Editing a minibinder against a VapC family toxin

The target was a VapC family toxin of a type II toxin-antitoxin system, from an Actinomycetota bacterium.

Target sequence: MKVFFDTSVLIAAFVNAHPRHSQCFPWILRVKRKEITGIISAHSLLESYSVLTSLPLSPRISSKLALSIIKENIISVFKIINYTENDYQKLLGDLAANELSGGSSYDGLLLHAAKKCNADKIITLNLNDFIRAAPELIKKMSLP

Starting sequence of the 70-residue binder: QLRRLKRRFKKLLPKLDEHDKFQFELFFKQAEILEEELEEADEDGEEAEKLRKEFRMAVSKMEKILKKVE

Backbone model:
Amino acid sequence: MKVFFDTSVLIAAFVNAHPRHSQCFPWILRVKRKEITGIISAHSLLESYSVLTSLPLSPRISSKLALSIIKENIISVFKIINYTENDYQKLLGDLAANELSGGSSYDGLLLHAAKKCNADKIITLNLNDFIRAAPELIKKMSLP
Amino acid sequence: QLRRLKRRFKKLLPKLDEHDKFQFELFFKQAEILEEELEEADEDGEEAEKLRKEFRMAVSKMEKILKKVE
């Protein structure tokens, strides 16, 4: 089974204090155990780094630790979907057609990757936002 | 201090669930990074004091995990 992960699920899984940690952490274990094929957008690598290093935690997650978390728990175990110029051209057309603007365009970016890899399941903590960005994929979408 | 924590972790490993193993290893790596940064910081500086506080927090988190099963 191919499962596409929103960045929100990754962040929650790595941050014990996150309100949804207990729902998200088991999904990371299933990927590590090869029980499922975990898939992400390449954009989620940078987004995860940005969020992890900015969270007001005690102790804080340093740049070095964030990189280590990403390398050991994402890059080494997930399939990563990259984007071409043509992918962006299609994405921009879809965003305009669906009237997705501002920050919502990045939900569209992630969901373009989910379509590209033909994921069986899409998990996100922002379900309503994902449904709005790609309503044709609603039957594949769920909370973790 | 970190060496002793790691030995306790290995001894208690059969009693720890996968979540607590992950959290311990995360805090341990964080503590190692902080220890390395402290070696390069001005010992009497504000930066060194911040790093020591964060190091104590990471150690406290690890101690709490281990005490759950001791």

All structures and outcomes were computed, not measured in an experiment.

The first mutant, Ala58→Tyr, likely made the binder looser than the starting design, which remained the incumbent. On the binder's third helix, alanine had only grazed target Pro59. With tyrosine, no reliable bound arrangement emerged, perhaps because the ring had too little room.

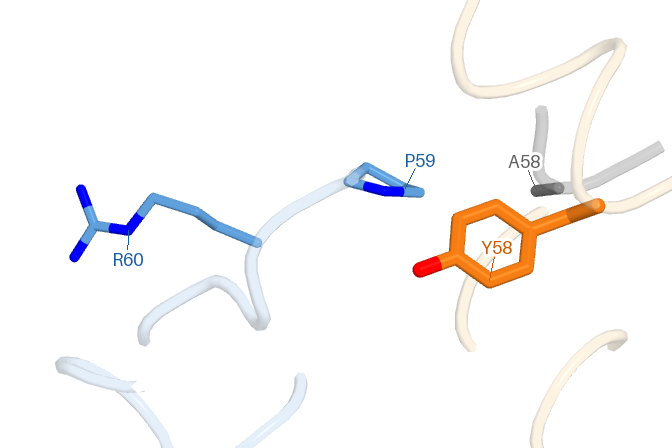
Ala58→Tyr near target Pro59 and Arg60, with the old side chain gray, the new one orange and target residues blue. These views use one predicted model apiece and draw its polar contacts as dashes; the description keeps to bonds found in a majority of the models.

Predicted binding with Glu39→Lys roughly held, and the edit was not kept. Neither side chain at this second-helix position made lasting contact with the target, which probably explained why reversing the charge mattered so little.

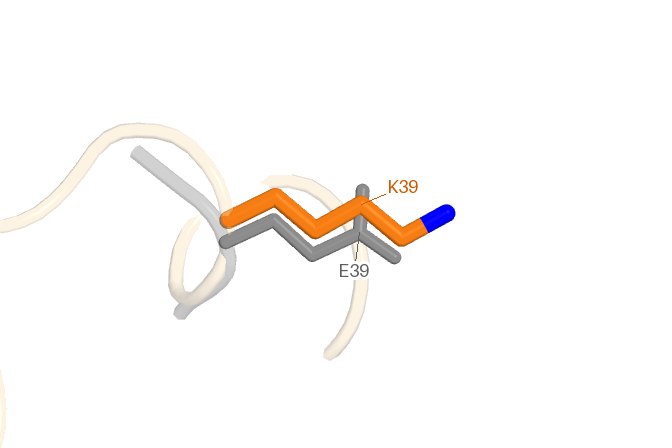
Glu39→Lys, with no target residue close enough to draw.

As for Ile33→Lys with Lys61→Phe, the mutant ended up binding far worse in the prediction. Binder Ile33, on the second helix, had rested against target Lys64 and Leu65, while Lys61, on the third, had brushed target Ser58. The mutant could not be placed reliably. Putting a charge into a nonpolar contact was a plausible cause, but neither edit was tested alone.

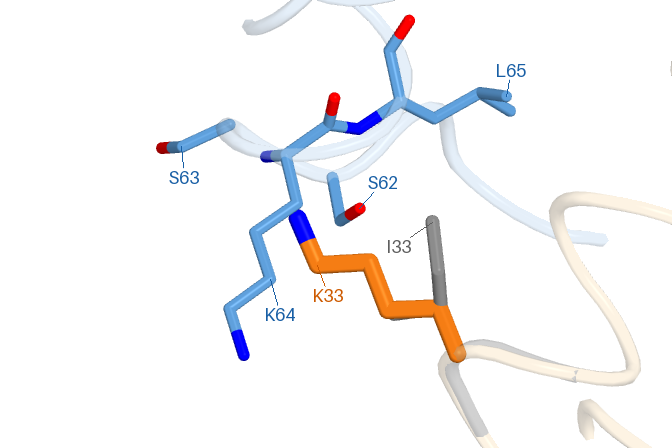
Ile33→Lys, overlaid on the incumbent's pose, near target Ser62, Ser63, Lys64 and Leu65.

Once Phe22→Ala was in the sequence, predicted affinity was lower. The second-helix ring had lain against target Phe14, Phe25 and Asn73, whereas alanine reached only Phe25. Binder His19 also lost its hydrogen bond to target Asn16 and its packing against His21, suggesting that the ring supported its neighbour too.

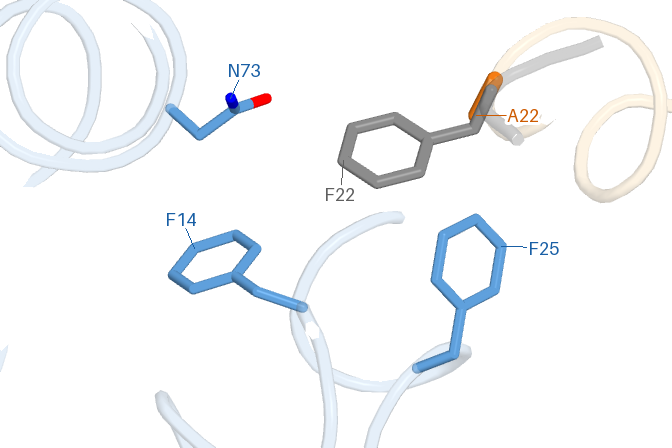
Phe22→Ala beside target Phe14, Phe25 and Asn73.

Our model estimated that Glu54→Leu diminished binding. Both side chains touched target Pro59 from the third helix. Elsewhere, binder Gln30 lost its packing against that proline, while binder Lys29 gained packing against target Ser68. These mixed changes did not clearly explain the loss.

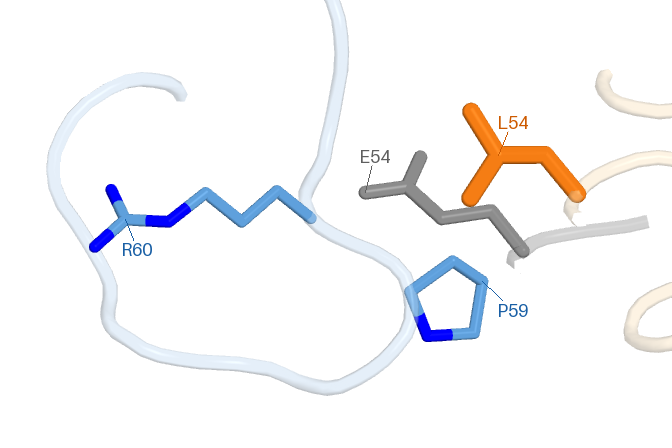
Glu54→Leu near target Pro59 and Arg60.

Phe22→Val likely made the binder looser than the incumbent. Like alanine, valine kept target Phe25 but lost Phe14 and Asn73. Being hydrophobic was apparently not enough: spanning this aromatic patch seemed to take the reach and broad face of a ring.

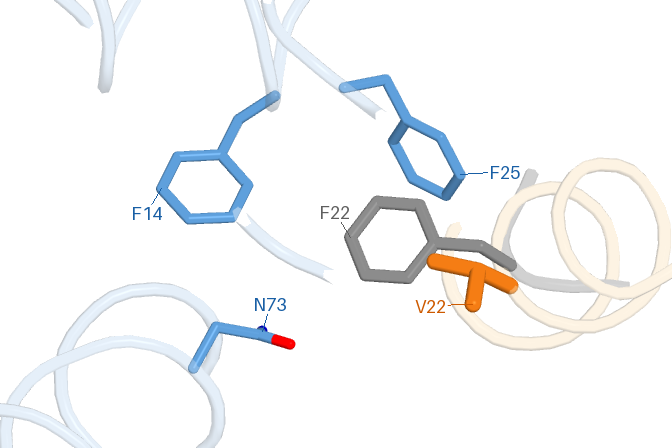
Phe22→Val beside target Phe14, Phe25 and Asn73.

Predicted binding with His19→Met improved, and this mutant became the incumbent. On the second helix, histidine had hydrogen-bonded to target Asn16 and His21 and leaned on His21 and Phe25. Methionine gave up those bonds and settled against target Ser22 and Phe25. A flexible nonpolar chain may have fitted this surface better, and hydrogen bonds often yield little when they merely replace bonds to water.

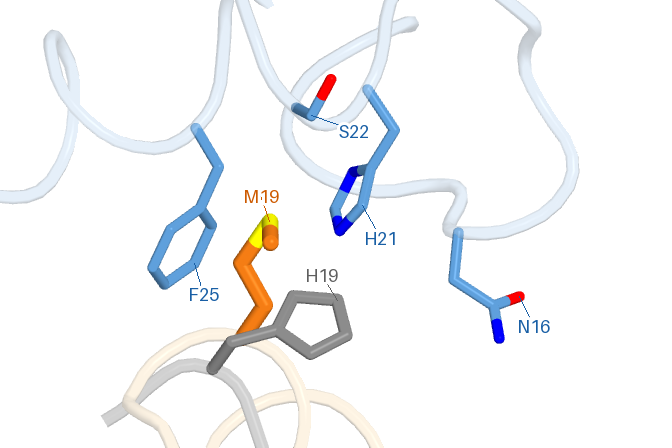
His19→Met among target Asn16, His21, Ser22 and Phe25.

As for Gln23→Asn with Glu37→Asp, the binder ended up binding better in the model, and both second-helix edits were carried forward. Gln23 had touched target Asn16 and bonded to its backbone; Asn23 touched and hydrogen-bonded to both Asn16 and His21 of the target. Glu37 had scarcely reached target Lys64, whereas Asp37 formed a salt bridge with it. Binder Phe27 also gained contact with target Asn16. The shorter side chains seemed to place the same chemical groups better, though the credit could not be divided.

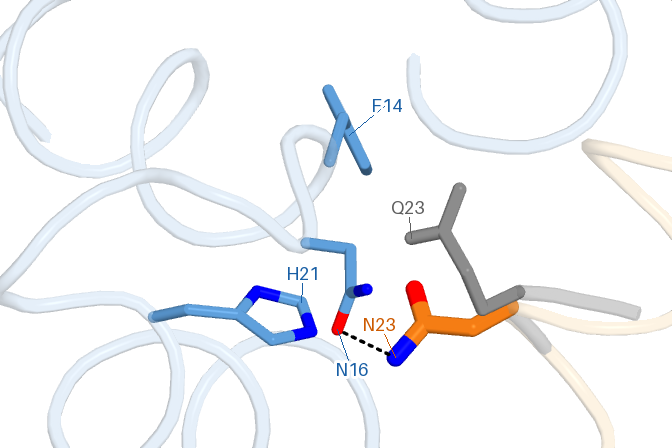
Gln23→Asn near target Phe14, Asn16 and His21.

Once Lys29→Ser was in the sequence, computed affinity was lower. This second-helix lysine had lain against target Leu65, hydrogen-bonded to Ser68 and formed a salt bridge with Glu72. Serine only skimmed Leu65, and binder Asn23 lost its packing against target His21. Both the length and the charge of lysine probably mattered.

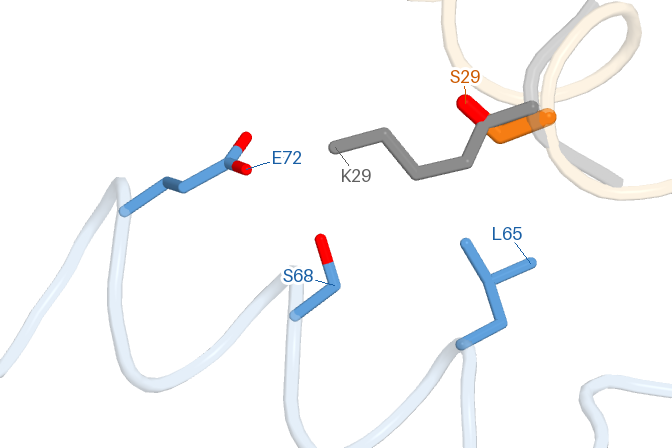
Lys29→Ser facing target Leu65, Ser68 and Glu72.

Our model estimated that Gln30→Asn boosted binding, and the edit joined the incumbent. This second-helix residue kept its packing against target Pro59 and Leu65 and its hydrogen bond to the Arg60 backbone, losing the one to the Pro59 backbone. Binder Phe27 now reached target Pro59 as well. The shorter amide may have let the target loop nestle closer to the helix.

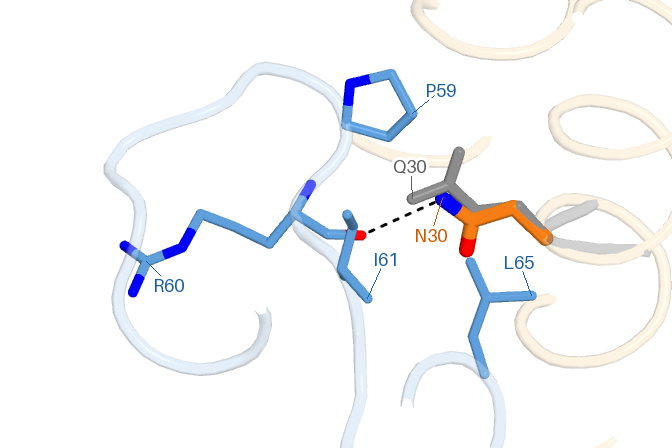
Gln30→Asn beside target Pro59, Arg60, Ile61 and Leu65.

Lys50→Gln likely made the binder neither tighter nor looser, and the incumbent stood. This third-helix position had no persistent contact with the target before or after, so its charge presumably contributed little.

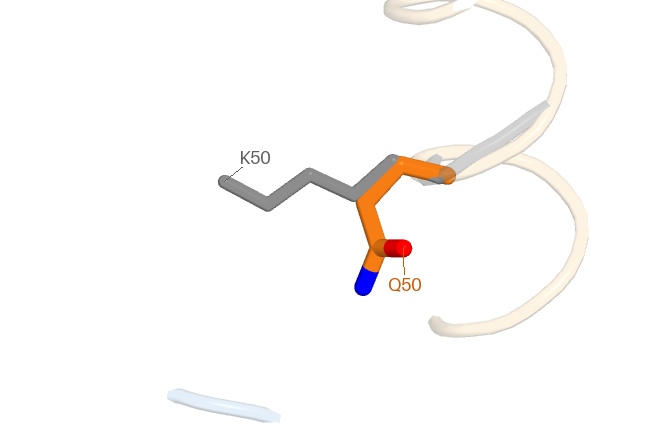
Lys50→Gln, with no target residue near enough to show.

Predicted binding with Phe27→Leu and Glu54→Val worsened sharply. On the second helix, Phe27 had spanned target Asn16 and Pro59, but leucine kept only Pro59. Valine also touched that proline but could not make the hydrogen bond that Glu54 now formed with the backbone of target Arg60. Binder Asn30 lost its hold on both those target residues, and binder Asn23 its packing against target His21. A new bond from binder Lys61 to the target Ser58 backbone did not compensate. This mutant could not separate the effects of the two edits.

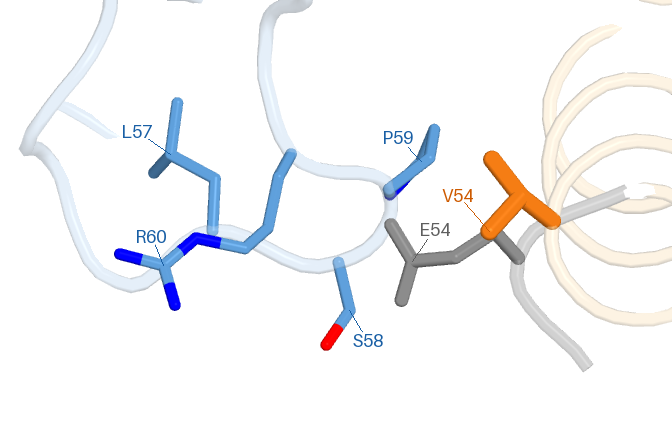
Glu54→Val beside target Leu57, Ser58, Pro59 and Arg60.

As for Asn23→Thr with Glu54→Leu, the mutant ended up with far worse modelled binding. Asn23 had bonded to target Asn16 and His21, and Glu54 to the target Arg60 backbone. Disturbing both polar anchors may have been too costly, but no dependable complex was predicted, so the new contacts were unknown.

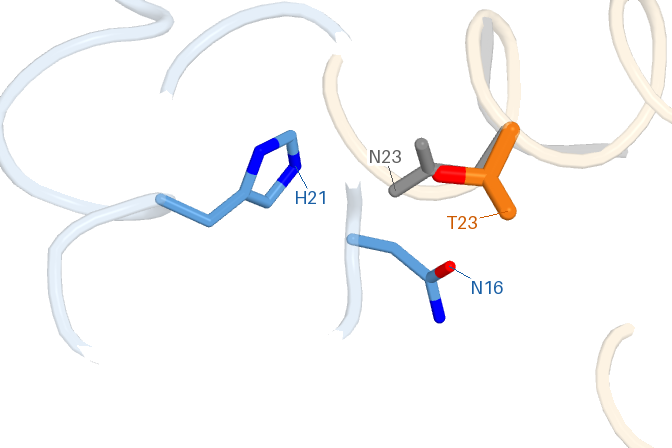
Asn23→Thr near target Asn16 and His21.

Once Met19→Phe was in the sequence, expected affinity was lower. The ring kept methionine's current partners, target His21, Ser22 and Phe25, and added Pro26, while binder Glu18 gained a salt bridge to target Arg33. However, binder Asn23 and Phe27 lost packing against target His21 and Asn16, respectively. The rigid ring may have won its extra contact by displacing better ones.

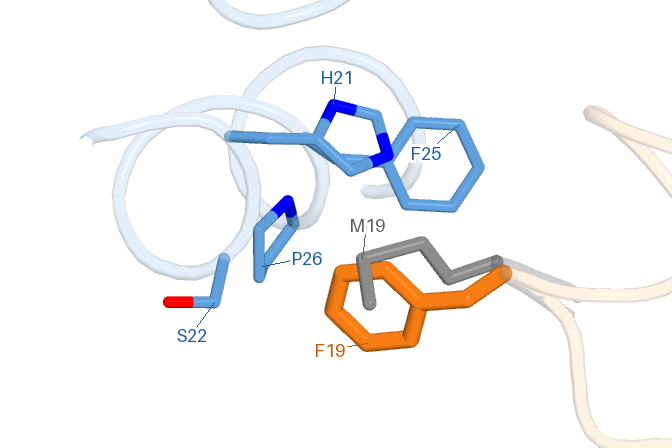
Met19→Phe against target His21, Ser22, Phe25 and Pro26.

Our model estimated that Ala58→Val greatly diminished binding. Valine pressed against target Pro59, which alanine had hardly touched, but binder Phe27 and Asn30 both lost that proline. Binder Asn23 also lost packing against target His21, although the bridge from binder Glu18 to target Arg33 appeared again. Taken with tyrosine, this suggested that bulk here pushed the target loop away.

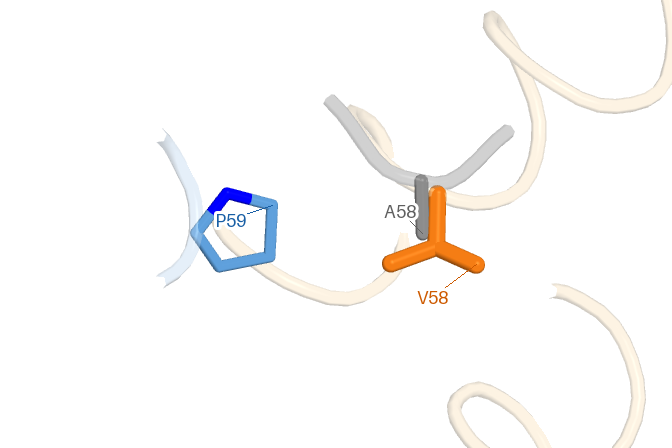
Ala58→Val next to target Pro59.

Glu54→Leu, tried alone on the current incumbent, likely made a far looser binder. Leucine kept target Pro59 but lost the bond to the Arg60 backbone, and binder Asn23 and Asn30 lost packing against target His21 and Pro59, respectively. The starting design had lacked that bond, which might explain why the same edit had cost less there.

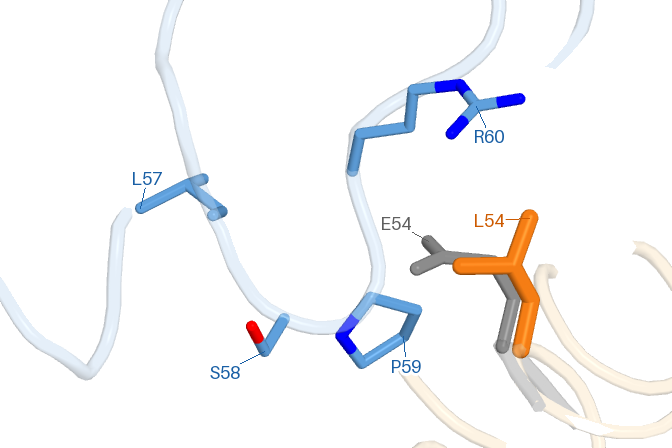
Glu54→Leu beside target Leu57, Ser58, Pro59 and Arg60.

Predicted binding with Met57→Ala held about level, and the edit was not adopted. On the third helix, methionine had rested on target Ser58. Alanine met target Pro59 instead, as did binder Ala58, so the new contacts perhaps offset the lost one.

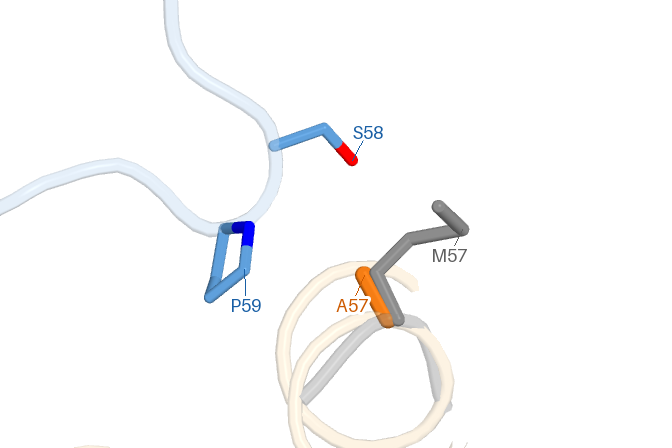
Met57→Ala near target Ser58 and Pro59.

The best design overall carried His19→Met, Gln23→Asn, Gln30→Asn and Glu37→Asp. It was predicted to bind far better than the start, with a confidently modelled interface.

Final sequence: QLRRLKRRFKKLLPKLDEMDKFNFELFFKNAEILEEDLEEADEDGEEAEKLRKEFRMAVSKMEKILKKVE

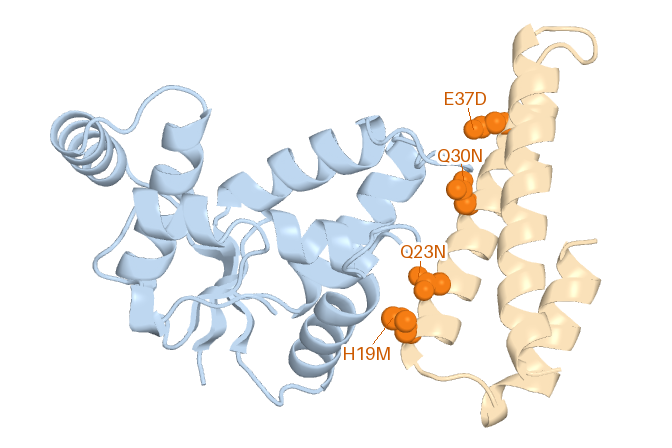
The final complex, with the target pale blue, the binder pale orange and side chains that differ from the start as orange spheres.

The predictions favored a binder whose second helix carried most of the interface. Around target Phe14, His21 and Phe25, they preferred an aromatic ring at binder position 22 to small aliphatic groups, and flexible methionine at 19 to either ring tried. Short amides suited the target loops: binder Asn30 at Pro59 and Arg60, and binder Asn23 at Asn16 and nearby His21, with binder Phe27 spanning both loops. Along the target helix bearing Leu65, the favored design placed nonpolar Leu26 and Ile33, a long positive Lys29 toward target Glu72, and negative Asp37 toward target Lys64. The benefit of Asn23 and Asp37 was seen only as a pair.

On the binder's third helix, the predictions favored glutamate at 54, able to bond to the target backbone, and small alanine at 58. Binder positions 39, 50 and 57 tolerated the edits tried. The changes to avoid were shrinking 22 or 29, making 54 nonpolar, and adding bulk at 19 or 58, where a new contact could come at the expense of several neighbouring ones.